# Minibinder variants against a Hyphomicrobiales surface antigen domain

The target was the surface antigen domain-containing protein from Hyphomicrobiales.

Target sequence: MGGFSIDKAAPDTSTITGSVKQDKPAEADAGKLSDQSTIKSIVSALDFTQWGKKPVPWSNASTGSQGTITSISQTDSNNQLCRRFQTSREAFDGVSIYRGETCMQPGGQWTLTSFAPL

Starting binder sequence: SENRRFRARLRREFDALIAELERRGSPDARELRRLRDEVVGAGGPRAAIRAIDAAEERIQEIIRRTSSLRVRRRLARALRVLVRYEPLLEALAQ

Modelled complex:
């Protein structure tokens, strides 16, 4: 009952690093990319007419990370809609602050065009 | 109560942030102490929400201009408490 989806998702970071506890580079990169995708999705989905310019919390159950997206602004230049933001990221290896940008592509998809430490 | 837990967490995170700023001689310590007291001492949920909005805005400004990683980490933690406390206060203000 319910085992097949939980089997594949729940222990994958533990299983991947089982015998090598400090295989940090590949696992840390994957975790950061997963957090970036979470943050991008939230920024991209904001309804700027109703959002109220408030900080926006996020969490990623897959990585255990969480944070707060701030200073979100939108520009529309040459028919390209972009959103710039800052976010904290509280991860297993510490707390960091990032500056980022996501932009809508011609097909309607949002692409994270930058994400760098503040 | 959940309100009591948020107030305790808020005091803890702000006190740690203020202490770090005081050790550095930063004038932001006084401003953050005032903001902490306004949130904690608000006369009701609506007043607390207004104080939280002001504190969030100031914390975001300090994050943008400080170069200290340790200070930024404390600011991020304090901001998190404010952001998560606000929905509880909104429910209480109905």
């Amino acid at each position: 009952m319910g085992g097949f989806s939980i089997d594949k998702a729940a222990p994958d970071t533990s299983t991947i690093t089982g015998s090598v506890k400090q295989d940090k580079p590949a696992e840390a990169d994957a975790g950061k990319l997963s957090d970036q995708s979470t943050i991008k999705s939230i920024v991209s989905a904001l309804d700027f007419t109703q959002w109220g310019k408030k900080p926006v919390p996020w969490s990623n159950a897959s990585t255990g990370s969480q944070g707060t997206i701030t200073s979100i602004s939108q520009t529309d230049s040459n028919n390209q809609l972009c959103r710039r933001f800052q976010t904290s990221r509280e991860a297993f290896d510490g707390v960091s602050i990032y500056r980022g940008e996501t932009c809508m592509q011609p097909g309607g998809q949002w692409t994270l065009t930058s994400f760098a430490p503040l | 109560s959940e309100n009591r837990r948020f107030r305790a967490r808020l005091r803890r995170e702000f006190d740690a942030l203020i202490a770090e700023l005081e050790r550095r001689g930063s004038p932001d310590a006084r401003e953050l102490r005032r903001l902490r007291d306004e949130v904690v001492g608000a006369g009701g949920p609506r007043a607390a929400i207004r104080a939280i909005d002001a504190a969030e805005e100031r914390i975001q400004e300090i994050i943008r201009r400080t170069s200290s990683l340790r200070v930024r980490r404390r600011l991020a933690r304090a901001l998190r408490v404010l952001v998560r406390y606000e929905p509880l206060l909104e429910a209480l203000a109905q």

All structures and changes in binding described here were predicted, not measured.

## Helices 3 and 4 against the target's strands

The design with Q60R, in binder helix 3, was predicted to bind far more weakly than the start. Q60 had rested against target T70 and hydrogen-bonded to the backbone of target S71. The longer, charged arginine may not fit there, but the variant could not be placed reliably on the target.

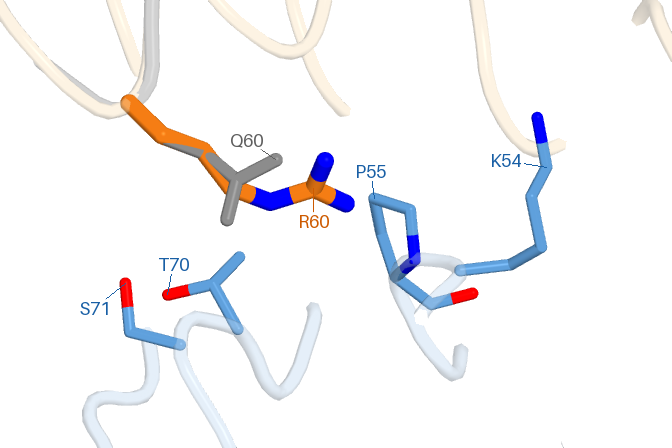
Q60R overlaid on the earlier pose near target K54, P55, T70 and S71, with the old side chain gray, the new one orange and target residues blue. The close-ups each come from a single predicted structure, whose polar contacts are dashed; the text goes by what most predictions agree on, which may be fewer bonds.

R80N, in helix 4, gave a far better predicted binder and was carried forward. R80 had formed a salt bridge with target E90, whereas N80 hydrogen-bonded to both T68 and E90 on the target's strands. A short amide can both donate and accept hydrogen bonds, which may suit this site better than a long cation. Other contacts shifted too: binder Q60 gained packing against target P55 and binder R77 against target V95, while binder R64 and R72 lost contacts.

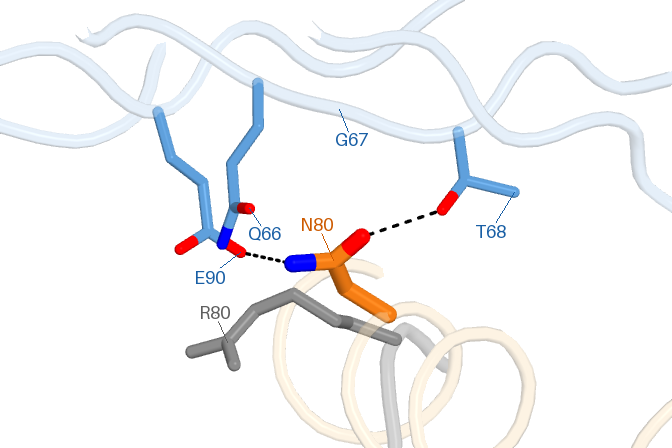
R80N with target Q66, G67, T68 and E90.

Adding V83I in helix 4 made predicted binding much weaker than that of the best design so far. Both side chains lay against target P55 and P57, but binder E56 and Q60 lost their packing with target P55 and T70, respectively. The extra carbon may have disturbed the seating of helix 3.

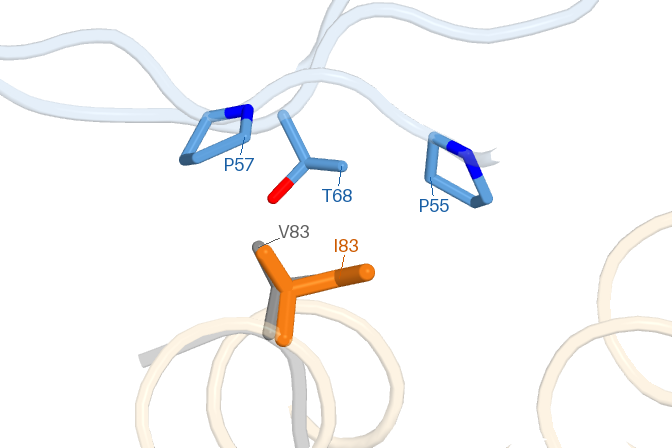
V83I with target P55, P57 and T68.

The R77A design was a poorer predicted binder. R77, in helix 4, had leaned on target V95, while alanine only grazed target E90. The hydrocarbon part of arginine probably provided nonpolar contact that a methyl group could not.

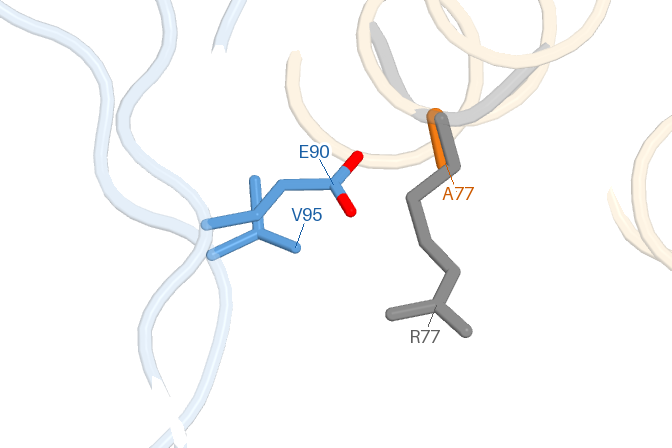
R77A with target E90 and V95.

R72F, earlier in helix 4, left predicted binding about the same and was not kept. A hydrogen bond to target Q86 gave way to packing against target Q86, I97 and L118, and binder L69 reached target I97. Losing that bond, along with the contact between binder Q60 and target T70, may have offset the added packing.

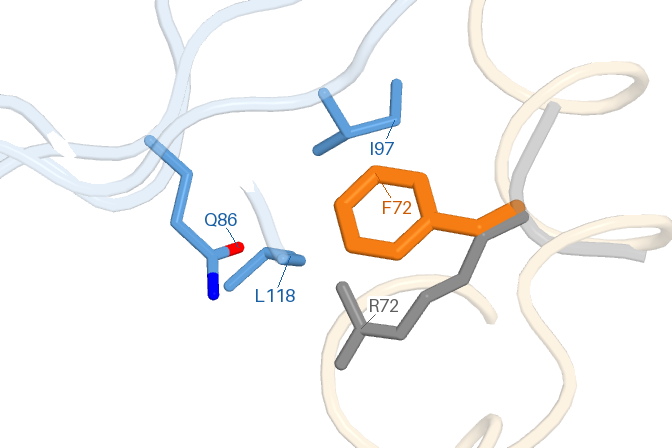
R72F with target Q86, I97 and L118.

## The surface around target P55, Q66 and T68

With R84I in helix 4, the design was predicted to bind more weakly. R84 had lain against target Q66 and hydrogen-bonded to the backbone of target W58 and G67. Isoleucine, whose side chain cannot form such bonds, only brushed target P57 and Q66. Binder N80 also exchanged its bond to target E90 for bonds to Q66 and G67, which may have contributed.

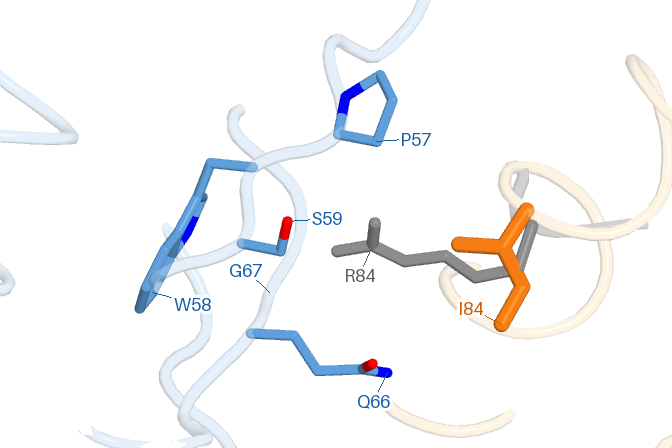
R84I with target P57, W58, S59, Q66 and G67.

N80Y produced a poorer predicted binder than the best design so far. Tyrosine hydrogen-bonded to target Q66 and settled against Q66 and G67, giving up the bonds to target T68 and E90. The ring was probably too large to sit where asparagine had.

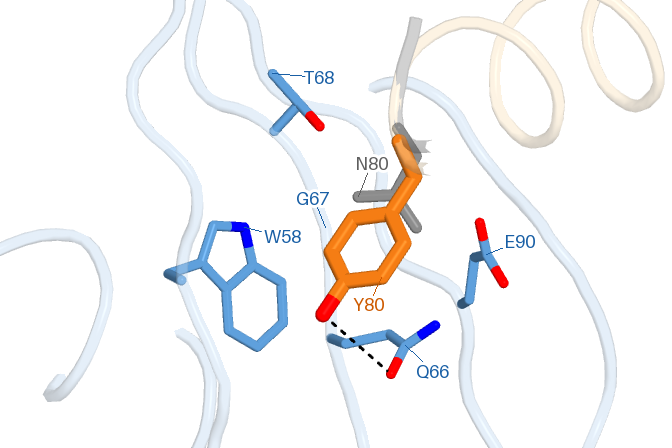
N80Y with target W58, Q66, G67, T68 and E90.

The V83A design was predicted to bind far more weakly. Alanine met target T68 in place of P55 and P57, and binder Q60 also lost its packing with target P55. Together with V83I, this suggested a narrow size preference beside the two prolines, with valine the closest fit of the three.

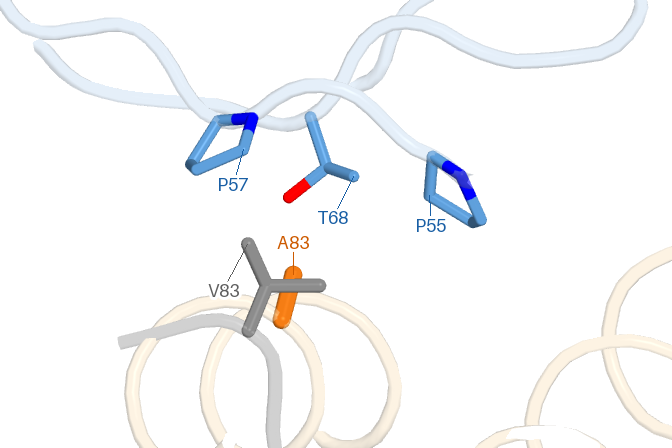
V83A with target P55, P57 and T68.

Q60R, now made in the design carrying N80, again gave a far poorer predicted binder. Glutamine had been seated against target P55 and T70, and no dependable arrangement of the complex emerged with arginine. The same result in two backgrounds suggested that this site tolerates its length or charge poorly.

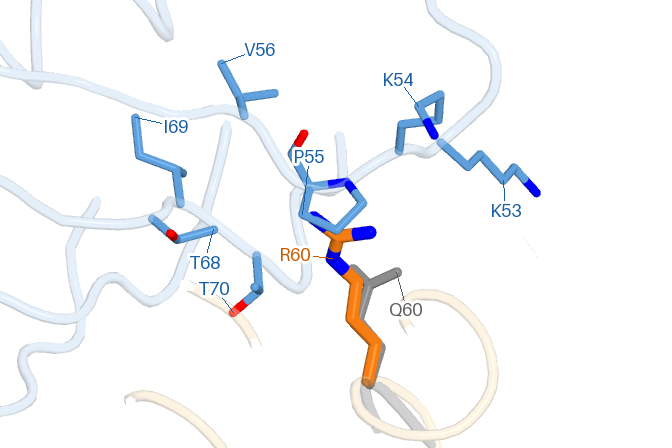
Q60R overlaid on the earlier pose near target K53, K54, P55, T68 and T70.

Predicted binding was much weaker with N80E. Glutamate kept a hydrogen bond to target T68 and added one to Q66, but placed its negative charge near target E90. Repulsion had probably replaced a favorable bond.

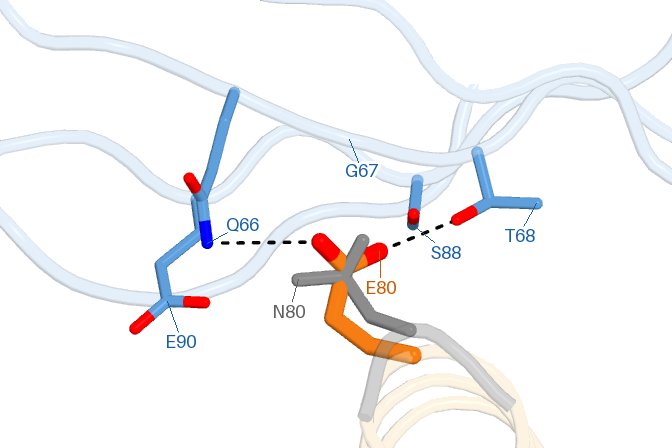
N80E with target Q66, G67, T68, S88 and E90.

N80V also made a far poorer predicted binder. Valine is close to asparagine in size but has no polar group to bond with target T68 or E90. That is a plausible cause, although the modelled complex was too uncertain to show the new contacts.

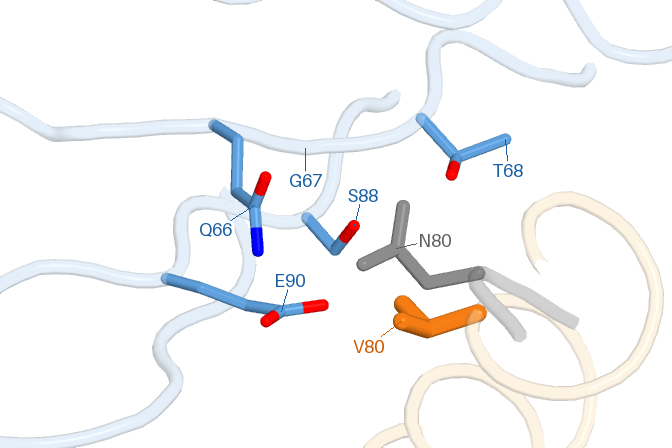
N80V with target Q66, G67, T68, S88 and E90.

## The region from target S71 to V95 and I97

The R72L design was predicted to bind more tightly and became the best design so far, carrying R72L/R80N. Leucine gave up the hydrogen bond to target Q86 and made only glancing contact with target Q86, I97 and L118. New packing appeared elsewhere, with binder L69, R73 and V83 meeting target I97, V95 and T68, respectively. Helix 4 may have seated better, but R72F had shown two of these gains without benefit, so the contacts explain the difference only in part.

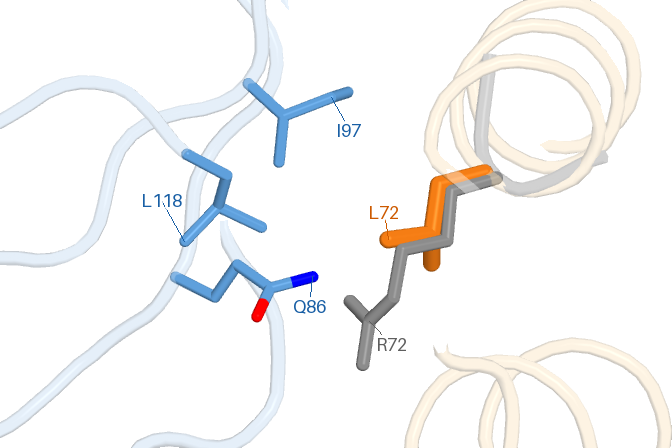
R72L with target Q86, I97 and L118.

R64L, in helix 3, made no appreciable difference to predicted binding and was not kept. Arginine had only skimmed target S71, and leucine sat more closely against it. A small polar loop residue probably offers little hydrophobic surface to bury.

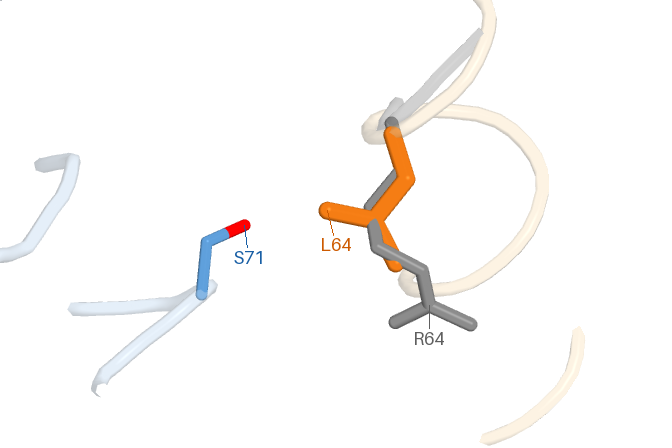
R64L with target S71.

With N80I, the design was predicted to bind far more weakly. Isoleucine lay against target E90 without either of asparagine's hydrogen bonds, and binder R73 and V83 lost their packing with target V95 and T68. As with valine, a branched nonpolar side chain seemed ill suited to these polar partners.

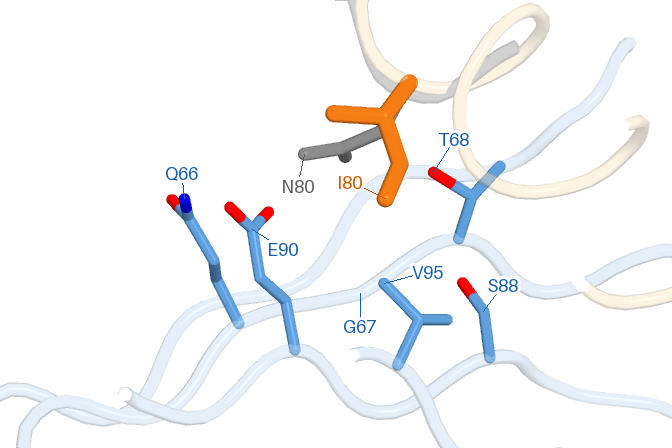
N80I with target Q66, G67, T68, S88, E90 and V95.

R73A, in helix 4, yielded a much poorer predicted binder. Alanine still contacted target V95 as arginine had, so the local contact did not explain the drop. However, binder L69 and V83 lost their packing with target I97 and T68, and binder N80 lost its bond to target E90. The long side chain may help hold the whole helix in position.

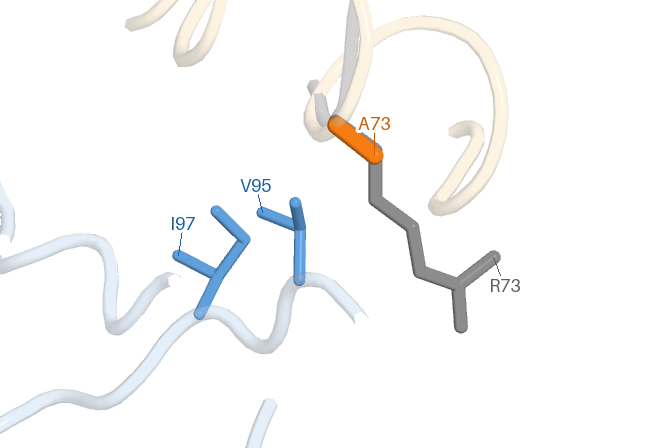
R73A with target V95 and I97.

## The ends of helix 3

The R64K design was predicted to bind about as tightly as the best design so far and was not retained. Lysine, like arginine, scarcely reached target S71. With leucine also tolerated, the charge at binder position 64 appeared to matter little.

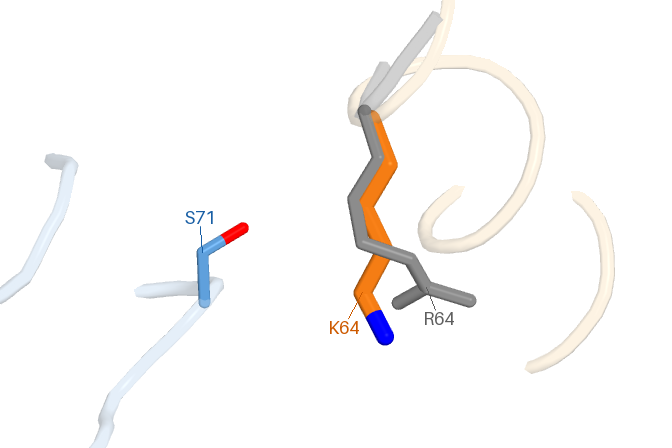
R64K with target S71.

Predicted binding was essentially unchanged by R46A, which was not carried forward. Neither side chain made lasting contact with the target from this early position in helix 3, which probably explains the indifference.

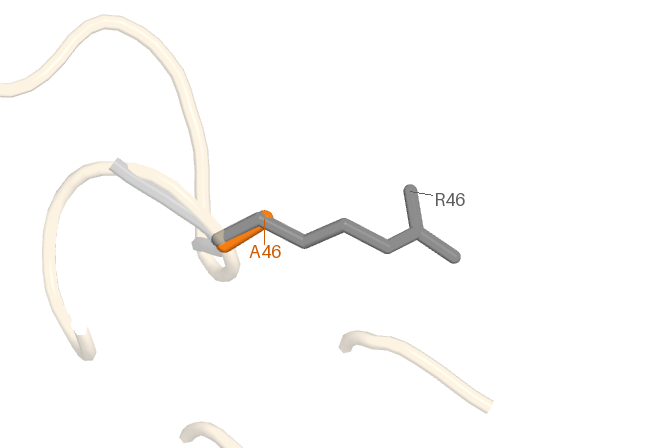
R46A, with no target residue close enough to be drawn.

## The interface as a whole

The best design overall carried R72L/R80N. It was predicted to bind far more tightly than the start, and its interface was modelled with confidence.

Final binder sequence: SENRRFRARLRREFDALIAELERRGSPDARELRRLRDEVVGAGGPRAAIRAIDAAEERIQEIIRRTSSLRVLRRLARALNVLVRYEPLLEALAQ

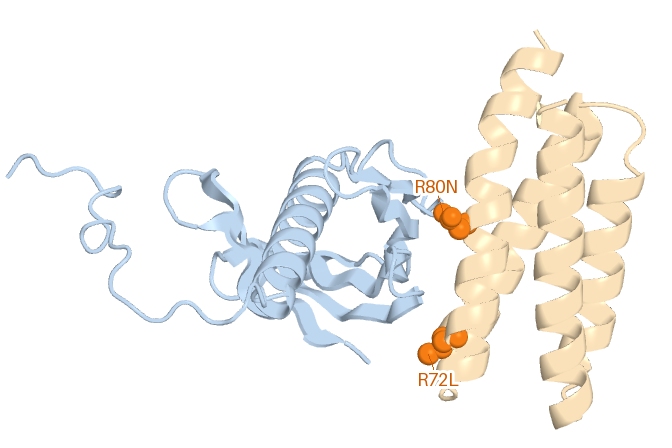
The final complex, with the target pale blue, the binder pale orange and the side chains changed by R72L/R80N as orange spheres.

The predictions favor a compact, neutral amide at binder position 80 that can hydrogen-bond to both target T68 and E90. Arginine, tyrosine, glutamate, valine and isoleucine all fared worse than asparagine. Near target P55, they favor valine at binder position 83 over either alanine or isoleucine, and glutamine at position 60 over arginine.

Along helix 4, the predictions favor keeping arginine at positions 73 and 77, against target V95, and at position 84, against target Q66. The shorter nonpolar replacements tried there all weakened predicted binding. Leucine was preferred at binder position 72, even though phenylalanine made more direct contact, while positions 46 and 64 tolerated the edits tried.

In the final model, binder D53, E56 and E86 formed salt bridges with target K54, binder L69 covered target I97 and L118, and binder L79 lay against target P55 and T68. These positions were never edited, so their value is inferred from the structure alone. Overall, the predictions favor preserving this acidic and nonpolar framework while avoiding negative or purely nonpolar side chains at binder position 80, a change of size at 83 and arginine at 60.